Side-chain replacements in a nanobody against an ArsR-type HTH protein from Psittacicella

The nanobody covered a surface formed by two helices, the loop between them and neighbouring strands of its target, an HTH arsR-type domain-containing protein from Psittacicella. This patch mixed glutamates with histidines, larger aromatic side chains and an arginine. All structures and binding outcomes described here were computed, and none was measured experimentally.

Target sequence, possibly one domain of the protein: MDIAKFSEIASALANENRVKIMSFIAEHGEQCAQGLLEHFHFSQPTMSQHIRVLRQSQLLIMRKEGRWQFFAINTALLNEFNAFIKTRMIDPISLEDLNPAFVNRLKFDYQKKSK

Starting nanobody: QVQLVESGGGLVQAGDSLRLSCAASGRTFSNHGMGWFRQALGKEREFVAVISPRRGRTYYTDSVKGRFTISRDNAKNTVYLQMNSLKPEDTAVYYCARQFFSPKDGYDKEKHYMYWGQGTQVTVSS

Residues were numbered sequentially along each chain, not by an antibody scheme. In the starting model, the binder's CDR1 loop lay against target Glu30, its CDR2 arginines gathered around target Glu27, and CDR3 stretched from the helices to target Glu65 and Trp68 on the strands. Each round altered the working design, meaning the highest-ranked sequence up to that point.

Round 1 introduced Phe101Tyr/Ser102Tyr in CDR3, and the modelled interaction became much stronger. Tyr101 still rested on target Cys32, Gly35 and Glu38 and added a hydrogen bond to Glu38. Tyr102 gave up serine's hydrogen bond to the backbone of target His28, but kept the main-chain bonds to Gln31 and His39 and extended its packing from His28 to Phe24 and His39. Either the added polar bond or the ring set among aromatic neighbours could have driven the gain. Both replacements were carried forward.

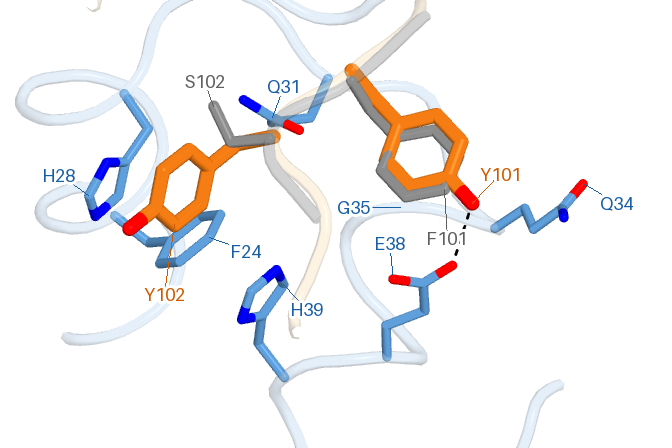
Phe101Tyr/Ser102Tyr, with old side chains in gray, new ones in orange and target residues, including Phe24, His28, Glu38 and His39, in blue. Dashes in these pictures mark polar contacts in a single prediction; the text counts only contacts that most of the models share.

In round 2, Arg57Val/Phe100Trp ranked lower and was dropped. Valine in CDR2 could not maintain the salt bridge to target Glu27, while tryptophan in CDR3 touched target Trp68 but lost the contact that phenylalanine made with Phe70 in the working design. The costs of the two changes could not be separated.

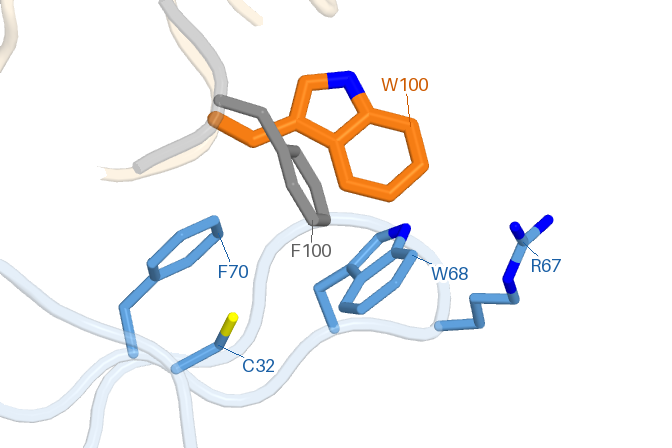
Phe100Trp beside target Cys32, Arg67, Trp68 and Phe70.

Round 3 combined His32Asn/Arg55Gly, which the calculation strongly disfavored. His32 in CDR1 had hydrogen-bonded to target Glu30 and leaned on Phe70, and Arg55 in CDR2 had formed a salt bridge with target Glu27. The variant could not be placed reliably on the target, so its contacts were unknown, and it was discarded.

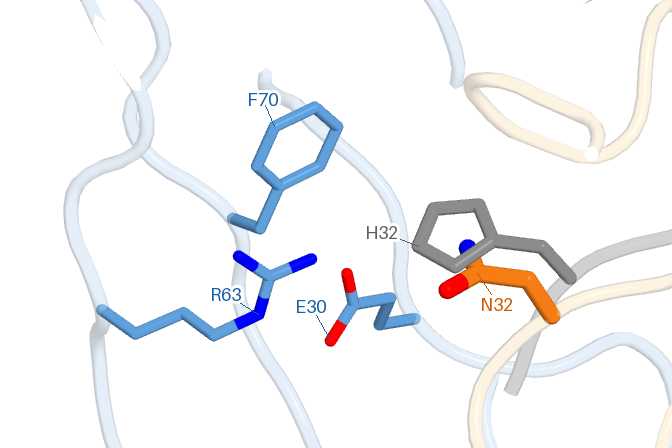
His32Asn with target Glu30, Arg63 and Phe70.

Tyr115Pro, in round 4, was predicted to boost binding and entered the working design. This CDR3 tyrosine had lain against target Glu65 and hydrogen-bonded to it, whereas proline made no lasting contact with the target. The contacts therefore did not explain the gain.

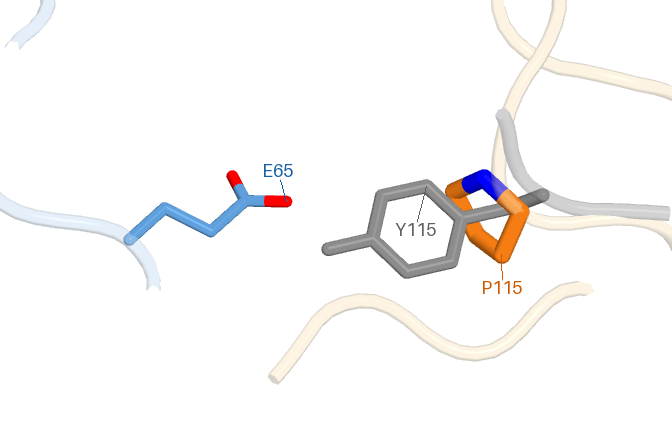
Tyr115Pro and target Glu65.

Round 5 tested Thr28Gln, which left the ranking essentially unchanged. Threonine in CDR1 had touched target Glu30 and Arg63, while glutamine touched only Arg63, suggesting that the Glu30 contact from this position mattered little. Thr28 was retained.

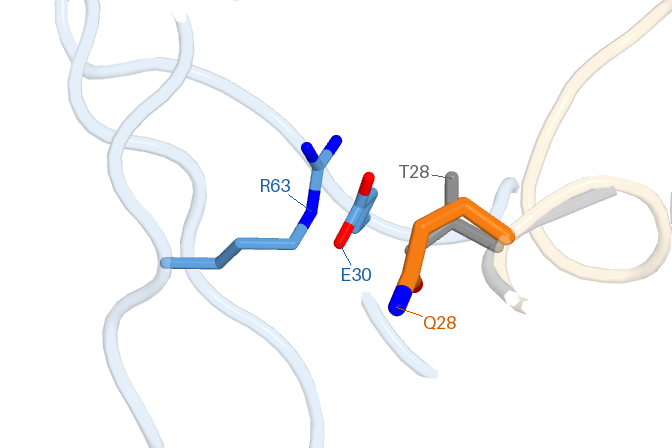
Thr28Gln near target Glu30 and Arg63.

Asn31Thr/Phe100Leu, in round 6, ranked about level with the working design and was not adopted. Thr31 preserved the packing and the backbone-to-backbone hydrogen bond with target Glu30, a bond that needs no particular side chain. Leu100 kept target Trp68 but lost Phe70. Elsewhere, binder Met114 gained contact with target Trp68 and binder Pro53 lost contact with target His28, so small gains and losses may have cancelled.

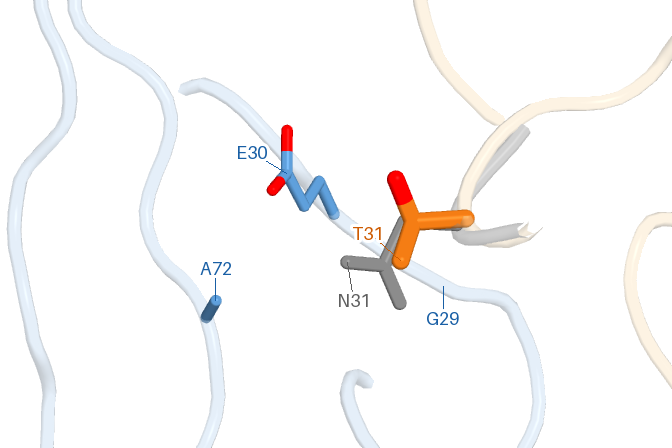
Asn31Thr alongside target Gly29, Glu30 and Ala72.

Round 7 made Arg55Gly alone, and the modelled interaction weakened. Glycine lost both the packing and the salt bridge with target Glu27, consistent with a useful charge pair there, and Arg55 stayed. The penalty was smaller than in round 3, hinting that His32Asn had contributed to that result, although the working design had since changed.

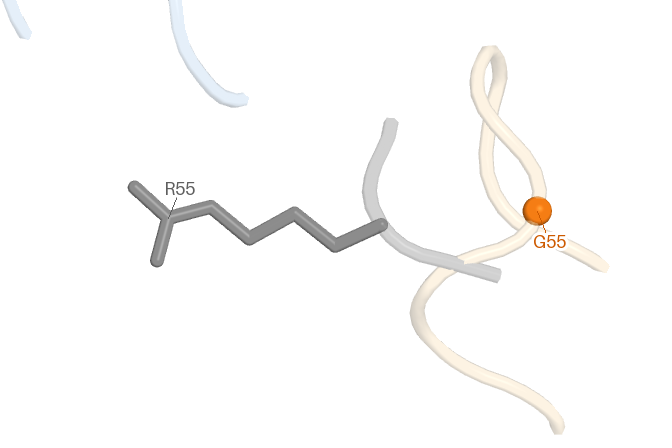
Arg55Gly, with the old binder laid onto the new pose and no target residue near enough to be drawn.

In round 8, Pro103Lys was predicted to diminish binding sharply. This CDR3 proline had only grazed target Glu38 and His39, and lysine formed a salt bridge with Glu38. However, binder Tyr102 lost its packing and main-chain hydrogen bond with target His39, and binder Lys104 lost its main-chain bond to Glu38. Proline, which restricts backbone rotation, probably held the loop in a shape that served its neighbours, and it was kept.

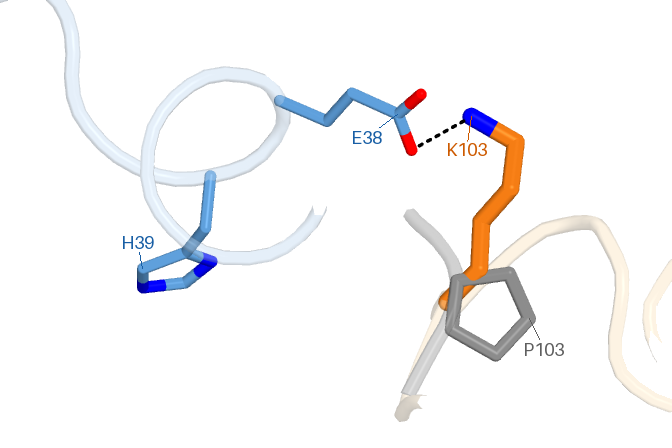
Pro103Lys with target Glu38 and His39.

Round 9 tried Pro103Tyr at the same site, and it ranked far lower. The ring lay against target Glu38, but the main-chain bond from binder Tyr102 to target His39 disappeared again. Binder Arg54 also lost its hydrogen bond to the backbone of target Ala26 and its contact with Glu27, suggesting a disturbance that reached CDR2. The variant was set aside.

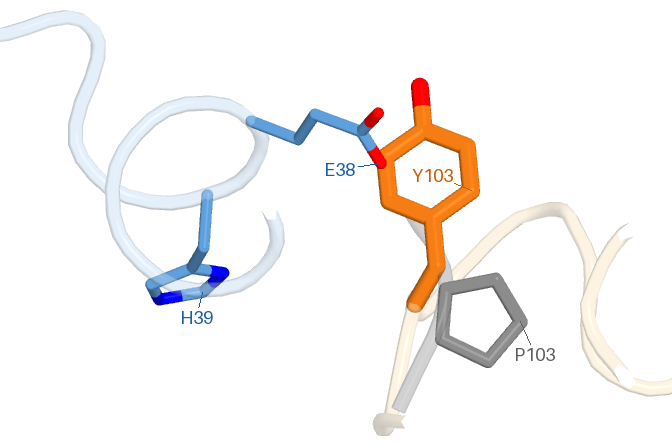
Pro103Tyr next to target Glu38 and His39.

Phe100Ile, in round 10, was favored by the calculation and carried forward. Like phenylalanine, isoleucine packed against both target Trp68 and Phe70, whereas tryptophan and leucine had reached only Trp68. Its compact, beta-branched shape may have fitted this hydrophobic patch better, although the unchanged partners offered no direct explanation.

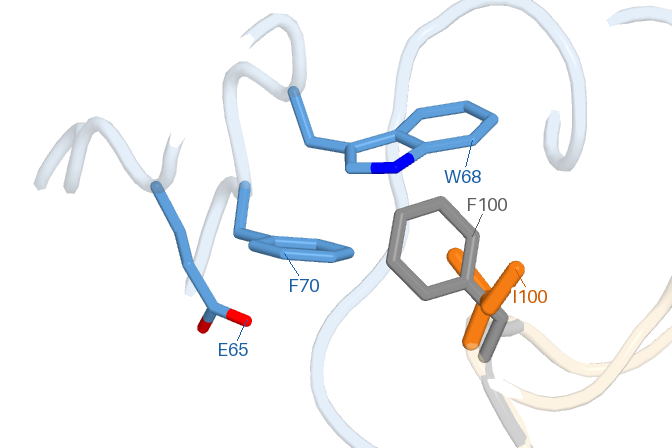
Phe100Ile among target Glu65, Trp68 and Phe70.

With Tyr101Arg/Tyr102Arg in round 11, the modelled interaction became much weaker. The tyrosines had covered the target helices from Phe24 and His28 across to Glu38 and His39. No dependable binding geometry emerged for the arginine variant, and it was rejected. Flexible positive side chains apparently could not stand in for the pair of rings, despite the acidic residues nearby.

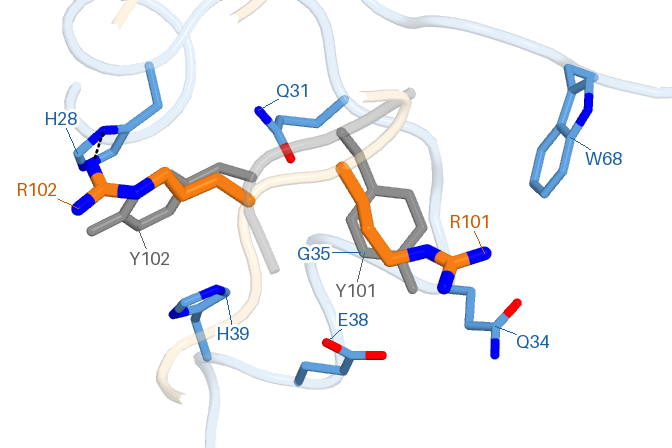
Tyr101Arg/Tyr102Arg with target residues including His28, Gln31, Glu38 and His39.

Round 12 paired His32Asn/Tyr101Phe, which ranked far below the working design and was not kept. His32 had hydrogen-bonded to target Glu30 and Tyr101 to target Glu38, but the new complex was too uncertain for its contacts to be read. Because Phe101 had packed against the target in the starting design, and both Asn32 variants lacked a reliable placement, asparagine was the likelier cause. It was never tested alone.

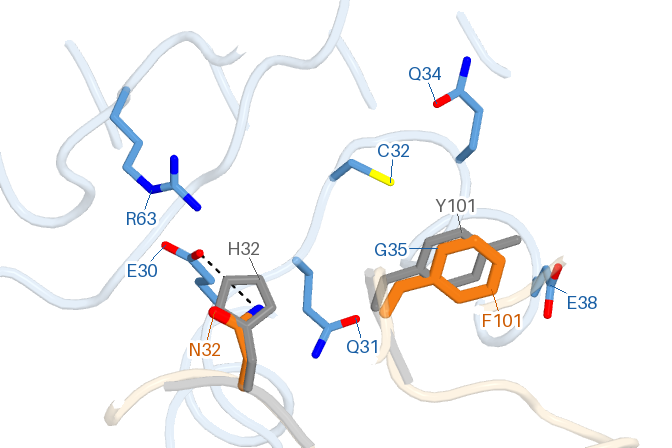
His32Asn/Tyr101Phe with target residues including Glu30, Cys32, Glu38 and Arg63.

In round 13, His32Gln/Pro115Lys strengthened the modelled interaction, and both replacements joined the working design. Gln32 no longer touched target Phe70 but kept the packing and hydrogen bond with Glu30, which the shorter asparagine may have struggled to reach. Lys115 formed a salt bridge with target Glu65, where proline had offered no stable contact. That charge pair was a plausible source of the gain, but neither replacement was isolated.

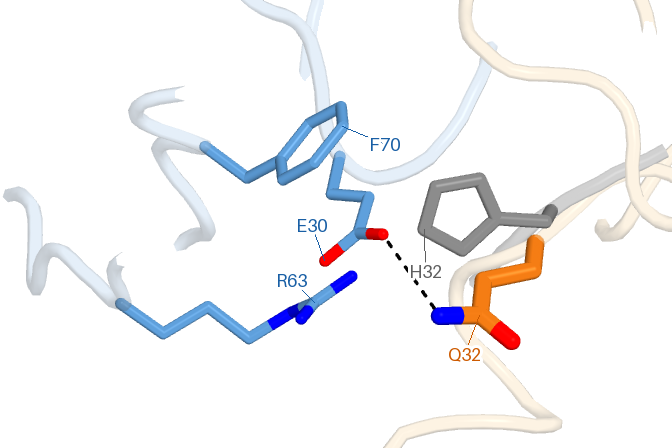
His32Gln beside target Glu30, Arg63 and Phe70.

Pro103Val, in round 14, was disfavored by the calculation, though less severely than lysine or tyrosine had been. Valine only brushed target Glu38. Binder Tyr101 gained contact with target Trp68, but binder Lys104 lost its main-chain bond to Glu38 and its packing against Glu38 and His39. Proline stayed, and the recurring losses at adjacent residues supported the inference that it shaped the loop.

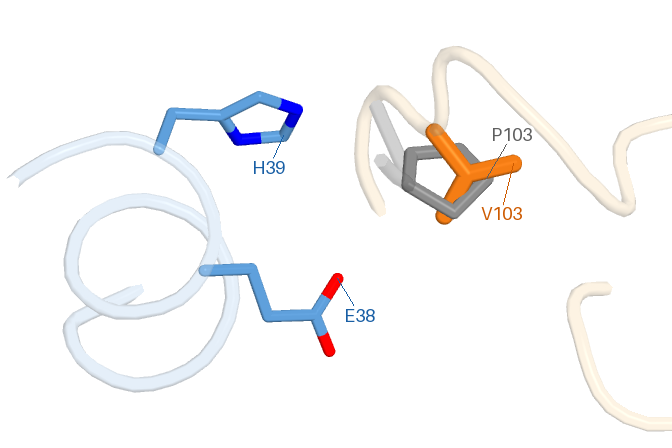
Pro103Val near target Glu38 and His39.

Round 15 introduced Tyr102Asp, which was predicted to diminish binding greatly. Aspartate retained the main-chain bonds to target Gln31 and His39 and hydrogen-bonded to His28, but it no longer packed against Phe24 or His39. This single change indicated that aromatic coverage was worth more here than an extra polar bond, and Tyr102 remained.

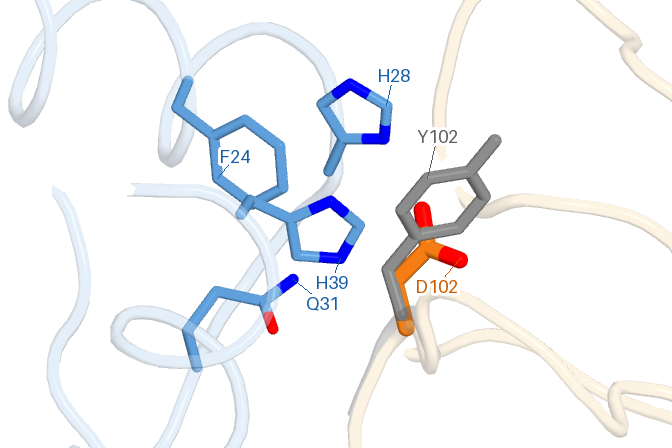
Tyr102Asp with target Phe24, His28, Gln31 and His39.

Tyr101Lys, in round 16, ranked much lower and was discarded. Lysine formed a salt bridge with target Glu38, but lost the packing against Cys32 and the hydrogen bond that tyrosine by then made to Gln34. Binder Arg54 lost its bond to the backbone of target Ala26, and binder Lys104 exchanged the bond from its own main chain to Glu38 for one to that residue's backbone. As in round 8, pairing a charge with Glu38 did not appear to repay the accompanying losses.

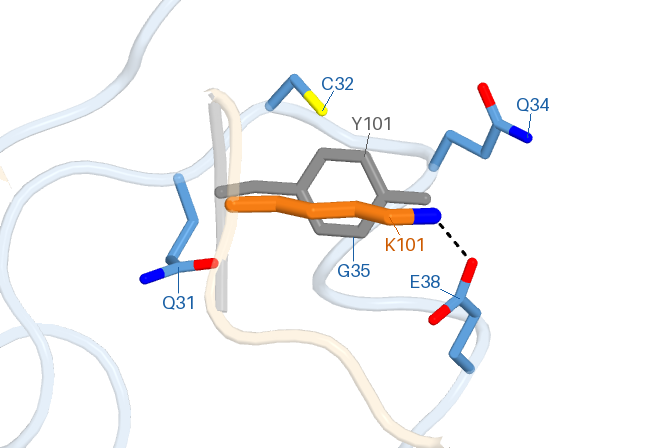
Tyr101Lys with target Gln31, Cys32, Gln34, Gly35 and Glu38.

The best design overall was the one from round 13, carrying His32Gln/Phe100Ile/Phe101Tyr/Ser102Tyr/Tyr115Lys relative to the start. It ranked far higher than the starting nanobody, and its interface was predicted with confidence.

Final nanobody: QVQLVESGGGLVQAGDSLRLSCAASGRTFSNQGMGWFRQALGKEREFVAVISPRRGRTYYTDSVKGRFTISRDNAKNTVYLQMNSLKPEDTAVYYCARQIYYPKDGYDKEKHYMKWGQGTQVTVSS

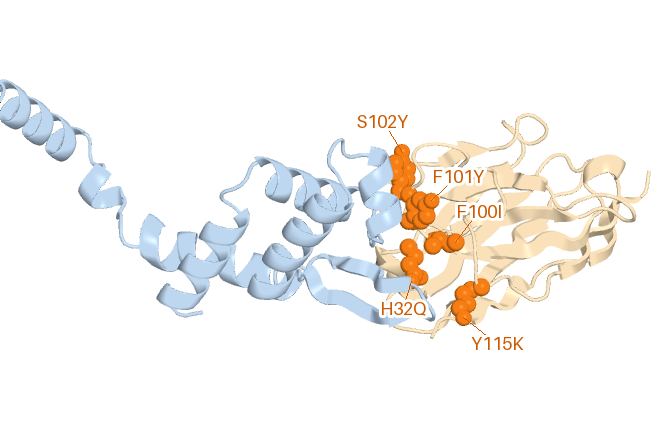
The whole final complex, with the target in pale blue, the binder in pale orange and side chains that differ from the start as orange spheres.

Taken together, the predictions favored an interface centred on binder positions 100 to 103. Position 100 did best with isoleucine against target Trp68 and Phe70. Position 101 suited a tyrosine that both packed against target Cys32 and Gly35 and hydrogen-bonded to Gln34 and Glu38. Position 102 suited an aromatic ring among target Phe24, His28 and His39, and position 103 a proline, which apparently preserved the main-chain bonds on either side of it.

Around this core, the preferred design met the target's glutamates with Arg55 and Arg57 at Glu27, Gln32 at Glu30, and Arg98 and Lys115 at Glu65, although of these side chains only Arg55 was tested by a single replacement. Binder positions 28 and 31 appeared tolerant of the polar changes tried. The calculations disfavored charged side chains in place of either tyrosine, every replacement of Pro103 tried, the loss of Arg55 and both variants containing Asn32. A new salt bridge to target Glu38 was not enough to improve predicted binding when it came at the expense of packing and main-chain hydrogen bonds.